The target was an SIS domain-containing protein from the Terrabacteria group.

Target sequence: MTSQRLREMLDEHLESAGMLANVFPAVEALGDAICEALGNGNQIITFGNGGSAAEAGHLAAELLGRAGREREPLAAIALNADAATVTAIANDYGYAEVFARQVRGLANAGDIVLGISTSGRSENVLRGLRAGHDAGAVTALLTGDAGTQGSDGVDHLVGVPSSSTSRIQELHLIVVHLLCEIVDAWAMDQGGASTRPRPKASAAAPSRPARSPSSAGRTSRSRTN

Starting nanobody, numbered sequentially along the chain: QVQLQESGGGLVQAGGSLRLSCAASGYTFSDFNFGWYRQAPGKEREFVAAIHWNGMTGYADSVKGRFTISRDNAKNTVYLQMNSLKPEDTAVYYCAARPPDDEYKRYWGQGTQVTVSS

Backbone model:
Amino acid sequence: MTSQRLREMLDEHLESAGMLANVFPAVEALGDAICEALGNGNQIITFGNGGSAAEAGHLAAELLGRAGREREPLAAIALNADAATVTAIANDYGYAEVFARQVRGLANAGDIVLGISTSGRSENVLRGLRAGHDAGAVTALLTGDAGTQGSDGVDHLVGVPSSSTSRIQELHLIVVHLLCEIVDAWAMDQGGASTRPRPKASAAAPSRPARSPSSAGRTSRSRTN
Amino acid sequence: QVQLQESGGGLVQAGGSLRLSCAASGYTFSDFNFGWYRQAPGKEREFVAAIHWNGMTGYADSVKGRFTISRDNAKNTVYLQMNSLKPEDTAVYYCAARPPDDEYKRYWGQGTQVTVSS
């Protein structure tokens, strides 16, 4: 009985993973958008709940650290990472606001705001994505079957072919690694040059001070050739 | 509950073709995901092909390009078209059905024998 149940879970994974190539066009489009944002000096902001929070952290760690190949660190932040911020917002504004409030404070136009939600219906994720849209960011959602059943208005939707939370999260980790491979290949073509953030507050006309953070340049980590 | 009946197996020469059918009864067919598995003597049952309720399909590497899974929701039937058959395709082929929300429950047919002679 236990061995049969474990076999059933493995077979479900194999079935769903066998279909994953069907979403490669969406993964490639998102990967290309990530590379464009990073090349423009923008950042990746990502978030999710539970296992999806761990996957958001995994993506940020592979961009700031590295996935497989040596390269300069790339700008990414997982909004689940700072427990003080999460608990303060949850306590003062409610848990539905824990990502949206951070996005309103951190996101710049042209950033990637990437939510991860197996159901596609987690309120705090949806509010975070809405805040990203309102900030002029490119919005993305990694989800499963339920999240693809109605357009939720994100710029990039990657719906893996499963309705089981566990299987979806397994496939989302594959997608994270596929995105990292796209980014690594792009970074190698850029020669690993350090990225400098673009000045924000580039208003059309007239020129007025925008709400921009300090213009002090990012400190690239020193790298030996 | 869900009952699955495979048919279309038999003996075929290498290079030949067979079409397996899996007739399903007892539930709303269009909500279920289906798969084909096979088991050769002395070996573990292995994944062959799957079809999602939304029409997405997936295949094991060993059959990709030779086998095609399809479904007909009006006839409550899943098919496996097997072309360019090889002796190593010899096995009992099983149809399996998954409810949309139950990762632990899968219904199996009784299997149909496919024998590919060289």
């Amino acid at each position: 009985m236990t061995s049969q149940r474990l076999r059933e879970m493995l077979d479900e994974h194999l079935e769903s993973a066998g279909m994953l190539a069907n979403v490669f066009p969406a993964v490639e489009a998102l990967g290309d958008a990530i590379c464009e944002a990073l090349g423009n000096g923008n950042q990746i902001i990502t978030f999710g709940n539970g296992g999806s929070a761990a996957e958001a952290g995994h993506l940020a760690a592979e961009l700031l650290g590295r996935a497989g190949r040596e390269r300069e660190p790339l700008a990414a932040i997982a909004l689940n990472a700072d427990a003080a911020t999460v608990t303060a917002i949850a306590n003062d504004y409610g848990y539905a606001e824990v990502f949206a409030r951070q996005v309103r404070g951190l996101a710049n136009a042209g950033d990637i705001v990437l939510g991860i939600s197996t159901s596609g219906r987690s309120e705090n994720v949806l509010r975070g994505l809405r805040a990203g849209h309102d900030a002029g960011a490119v919005t993305a959602l990694l989800t499963g079957d339920a999240g693809t059943q109605g357009s939720d208005g994100v710029d990039h939707l990657v719906g893996v072919p499963s309705s089981s939370t566990s299987r979806i999260q397994e496939l989302h980790l594959i997608v994270v690694h596929l995105l990292c491979e796209i980014v690594d290949a792009w970074a190698m073509d850029q020669g690993g040059a350090s990225t400098r953030p673009r000045p924000k507050a580039s208003a059309a006309a007239p020129s007025r001070p925008a709400r921009s953070p300090s213009s002090a340049g990012r400190t690239s980590r020193s790298r030996t050739n | 509950q869900v009952q699955l009946q495979e048919s279309g197996g038999g003996l075929v020469q290498a290079g030949g073709s067979l079409r397996l059918s899996c007739a399903a009864s007892g539930y709303t067919f269009s909500d279920f995901n289906f798969g084909w598995y096979r088991q050769a003597p002395g070996k573990e049952r292995e994944f062959v092909a799957a079809i999602h309720w939304n029409g997405m399909t997936g295949y094991a590497d060993s059959v990709k390009g030779r086998f095609t899974i399809s479904r007909d929701n009006a006839k409550n039937t899943v098919y496996l078209q097997m072309n360019s058959l090889k002796p190593e395709d010899t096995a009992v082929y099983y149809c399996a059905a998954r409810p949309p929300d139950d990762e632990y429950k899968r219904y199996w047919g009784q299997g149909t024998q496919v024998t590919v002679s060289s």

All structures and outcomes came from computed predictions, not measurements.

## Variant 1

Carrying H52N, N54K, E103P and Y104S, the binder was predicted to attach more firmly. In CDR2, Asn52 kept histidine's packing on target Met19 but lost its contacts with Pro161 and Asp145, while Lys54 gained a hydrogen bond to the Asp145 backbone. In CDR3, Pro103 gave up a salt bridge to target Arg167 but removed a negative charge beside Glu12, and Ser104 lost tyrosine's packing on Arg5 and Met9. Reduced repulsion may have helped, though no substitution was isolated. This became the best design so far.

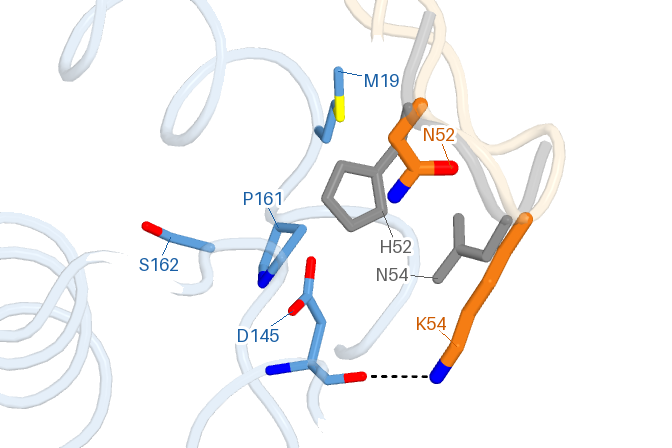
H52N and N54K near target Met19, Asp145 and Pro161, with old side chains gray, new ones orange and target residues blue. Dashes in these pictures mark polar contacts in a single prediction; the discussion ignores those that don't recur across predictions.

## Variant 2

Together, N52D, G58A, R98D and S104T lowered predicted affinity sharply, leaving no reliable pose. Binder Arg98 in CDR3 had packed against target Glu12 and formed a salt bridge with Glu15. Aspartate there would probably be repelled, although the other substitutions could also have contributed. None was kept.

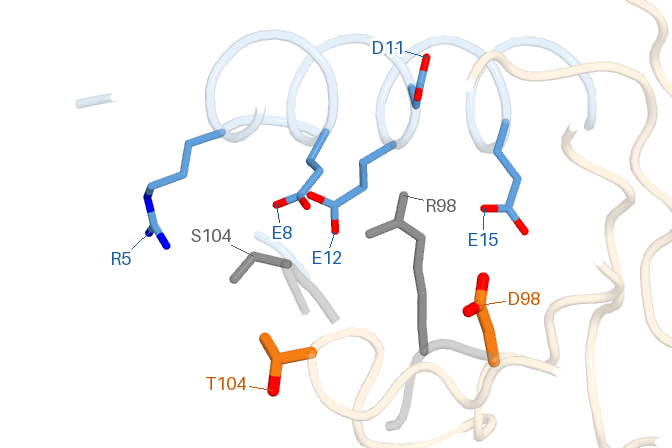
R98D and S104T with target Glu8, Asp11, Glu12 and Glu15.

## Variant 3

With N52D, G58S, S104T and R106N, the modelled binder held the target far more loosely, and its placement was uncertain. Neutral asparagine could not reproduce the salt bridges from CDR3 Arg106 to target Glu8, Asp11 and Glu15, while Asp52 added charge where asparagine had met hydrophobic Met19. Either might have mattered, and the whole set was dropped.

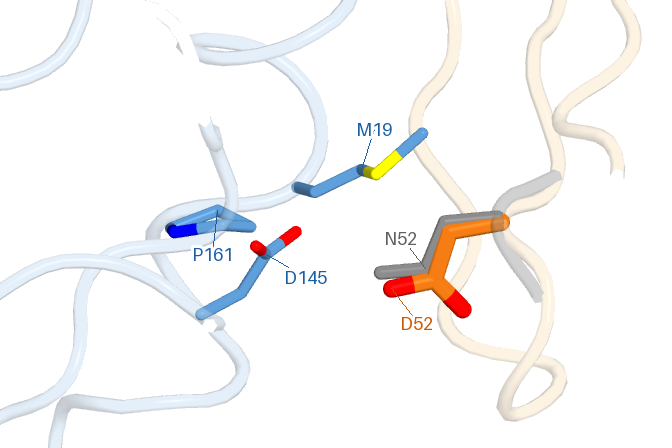
N52D, overlaid on the earlier pose, with target Met19, Asp145 and Pro161.

## Variant 4

W53Y and M56F, compared with the best design so far, were predicted to enhance affinity. In CDR2, Tyr53 packed on target Asp145, which tryptophan had only grazed. Phe56 extended methionine's contact with target Asn22 to Met19 and Val23, suggesting that a broad ring suited this partly hydrophobic surface. Binder Lys54 also gained a salt bridge to Asp145. Both substitutions were carried forward.

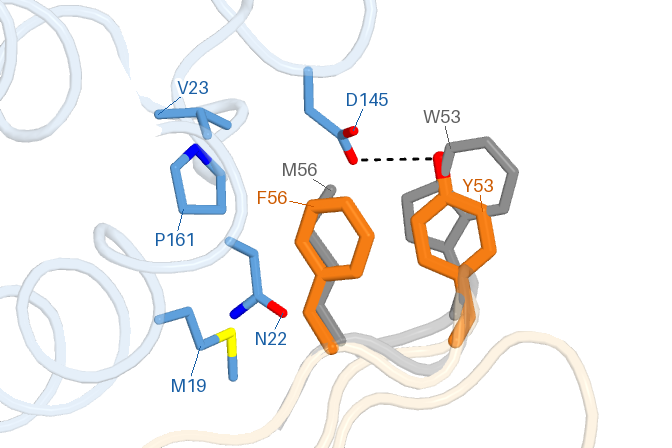
W53Y and M56F with target Met19, Asn22, Val23 and Asp145.

## Variant 5

For T57R with R106Y, the computed verdict was weaker binding. Binder Thr57 had made a backbone hydrogen bond to target Asn22, whereas arginine only brushed that region. Tyr106 packed on target Glu8 but forfeited the salt bridges to Glu8, Asp11 and Glu15. Packing probably compensated poorly for lost charge pairing, and the pair was set aside.

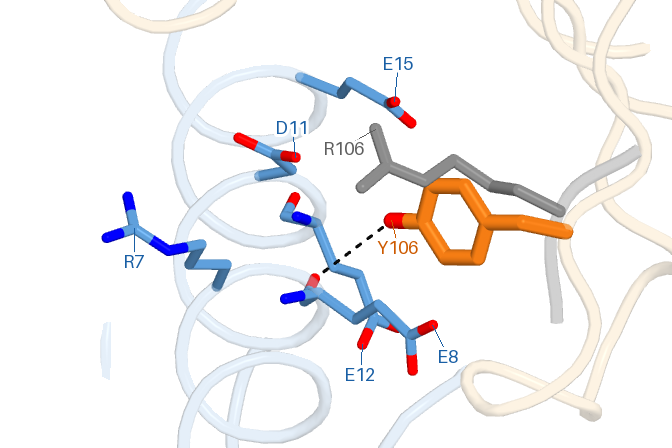
R106Y with target Glu8, Asp11 and Glu15.

## Variant 6

Given R98G alone, the binder was expected to bind much less readily. Glycine made no lasting contact where arginine had engaged target Glu12 and Glu15. Binder Arg106 also lost its salt bridges to Glu8 and Asp11, although framework Arg45 gained one to Asp11. Arg98 thus appeared both to pair with the acidic helix and to support neighboring contacts, and it was retained.

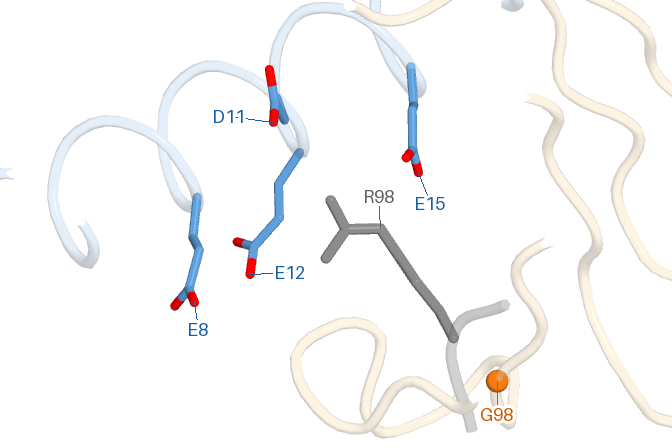
R98G with target Glu8, Asp11, Glu12 and Glu15.

## Variant 7

Carrying T57N, the binder was predicted to attach about as firmly as the best design so far. Asn57 preserved the hydrogen bond to target Asn22, plausibly because it came from the binder's backbone. Binder Arg106 lost its salt bridge to Glu15 without evident cost. Threonine stayed.

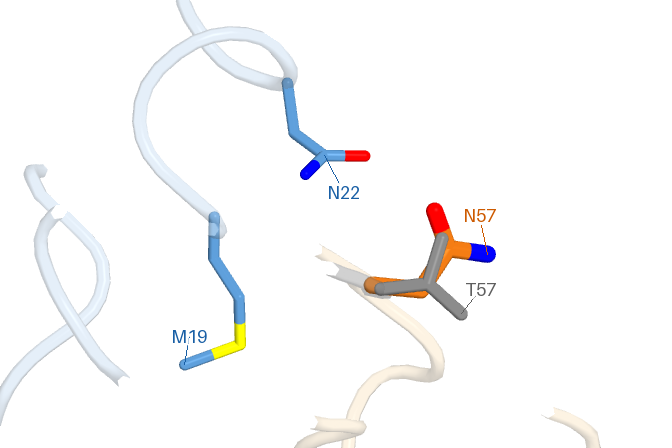
T57N with target Met19 and Asn22.

## Variant 8

Introducing K54N and P103E cut predicted affinity steeply, and no dependable pose emerged. Asn54 removed the charge that had paired with target Asp145, while Glu103 returned an acid to the vicinity of target Glu12. Both residues had been present in the starting nanobody, so their effect probably depended on the surrounding substitutions. The reversions were discarded.

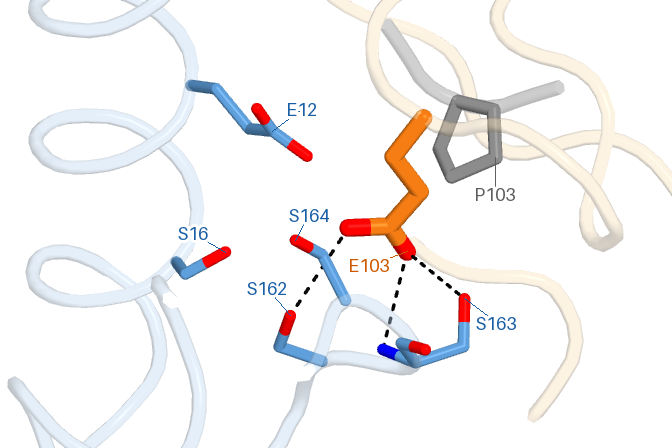
P103E with target Glu12, Ser163 and Ser164.

## Variant 9

With R98Y and P103Y, modelled binding was far looser, with no trustworthy placement. Tyr98 could not replace arginine's salt bridge to target Glu15. Tyr103 added bulk where proline had lightly touched target Glu12, Ser163 and Ser164. The lost charge offered an explanation consistent with R98G, though crowding remained possible. Neither was kept.

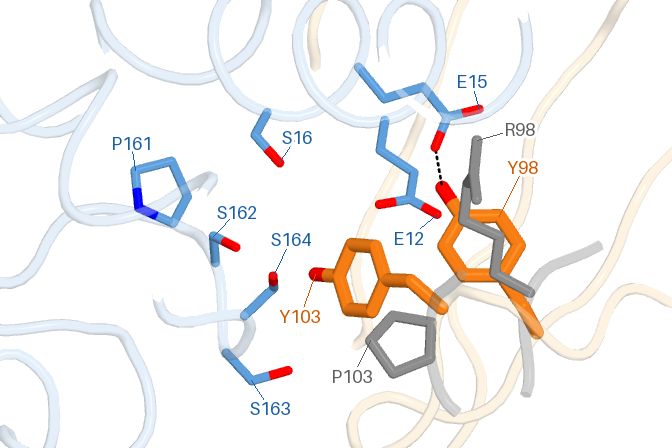
R98Y and P103Y with target Glu12, Glu15, Ser163 and Ser164.

## Variant 10

K54W, F56Y, G58L and Y59R were predicted to reduce affinity greatly, and the pose was unresolved. These CDR2 substitutions removed the charge facing target Asp145, added a hydroxyl to the ring on Met19 and Val23, and placed leucine and arginine near Gly18. Lost charge pairing and crowding were both plausible causes, and all were rejected.

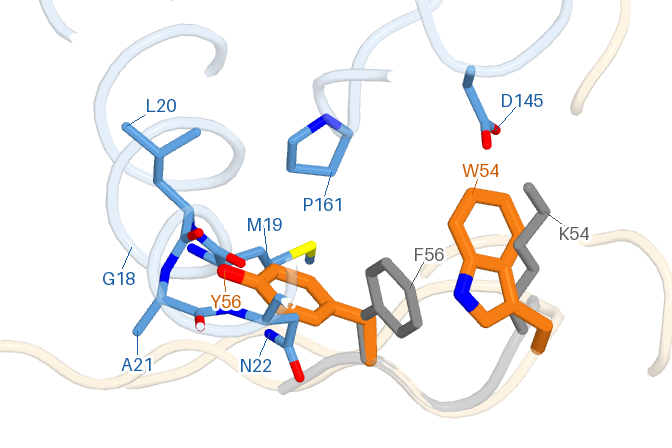
K54W and F56Y, overlaid on the earlier pose, with target Met19, Asn22 and Asp145.

## Variant 11

The computed verdict on K54L with P99R was much weaker binding, without a convincing pose. Leucine could not form lysine's salt bridge to target Asp145. Binder Pro99 had made no steady contact, but replacing it might have altered the shape of CDR3. The two effects could not be separated, and both substitutions were dropped.

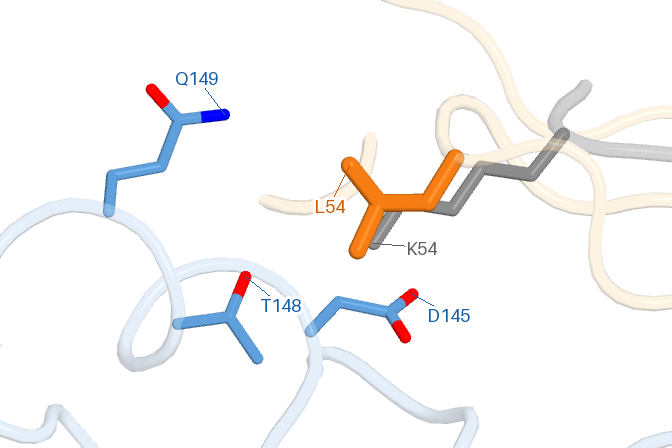
K54L with target Asp145, Thr148 and Gln149.

## Variant 12

Given P100K, the binder was expected to bind more readily. CDR3 Pro100 had made no stable contact, whereas Lys100 formed a backbone hydrogen bond to Ser163 in a target loop. Replacing proline frees a backbone amide and relaxes the chain, so the gain may have owed little to lysine's charge. Although binder Arg106 lost its salt bridge to Glu8, this became the best design so far.

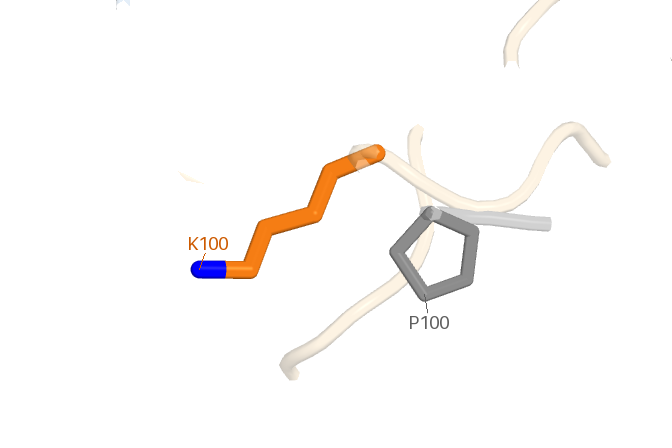
P100K, with no target residue close enough to be drawn.

## Variant 13

Carrying G58S, the binder was predicted to attach more firmly. CDR2 Gly58 had only skimmed target Gly18 and Met19. Serine packed against both and against Glu15, and hydrogen-bonded to the backbone of Leu14 and Glu15, apparently filling a small polar gap. Binder Tyr53 gained a hydrogen bond to Asp145, while Thr57 lost its bond to Asn22.

Ser58 was kept. Its benefit here suggested that the accompanying substitutions had caused the loss in variant 3.

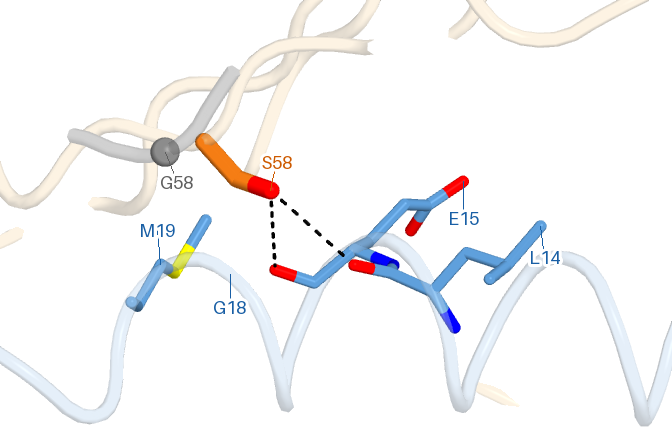
G58S with target Leu14, Glu15, Gly18 and Met19.

## Variant 14

N52V lowered predicted affinity drastically, leaving no credible pose. Binder Asn52 had packed on target Met19, which valine might also have done, so the contacts did not explain the result. Branching near the backbone may have disturbed CDR2. Asparagine stayed.

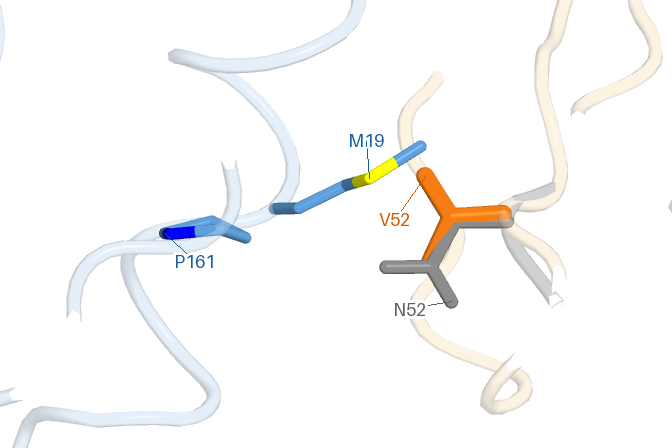
N52V, overlaid on the earlier pose, with target Met19 and Pro161.

## The resulting design

Variant 13 was best overall, combining H52N, W53Y, N54K, M56F, G58S, P100K, E103P and Y104S. Its modelled interface was confident, and its predicted binding far exceeded the start's.

Final sequence: QVQLQESGGGLVQAGGSLRLSCAASGYTFSDFNFGWYRQAPGKEREFVAAINYKGFTSYADSVKGRFTISRDNAKNTVYLQMNSLKPEDTAVYYCAARPKDDPSKRYWGQGTQVTVSS

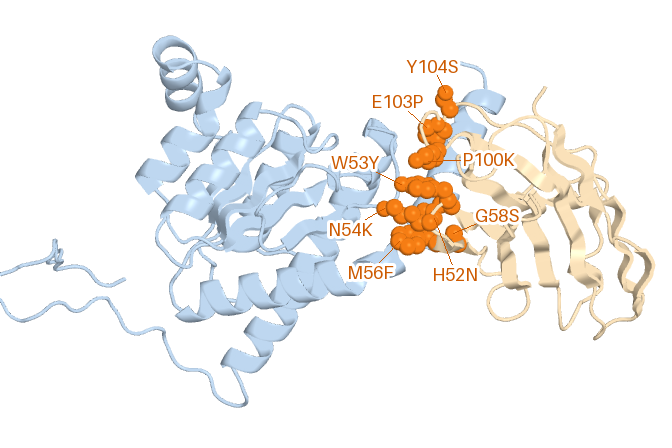
The final complex, with the target pale blue, the binder pale orange and substituted side chains as orange spheres.

The predictions favored positive charge facing the target's acids: binder Arg98 at Glu15, Arg106 at Asp11 and Glu15, and Lys54 at Asp145. Of these, only Arg98 was tested alone. Framework Tyr37, Phe47 and Ala50 also met the acidic helix, and Glu44 paired with target Arg7, all untested.

Around target Met19 and Asn22, the models preferred aromatic Phe56, neutral polar Asn52 and small, hydrogen-bonding Ser58 on the binder. They also favored Tyr53 against target Asp145, and lysine over proline at binder position 100, near Ser163. They disfavored losing Arg98 or placing valine at 52 and, on evidence from combined substitutions only, removing the charges at 54 and 106, adding acids at 52 or 103, or putting bulk at 58.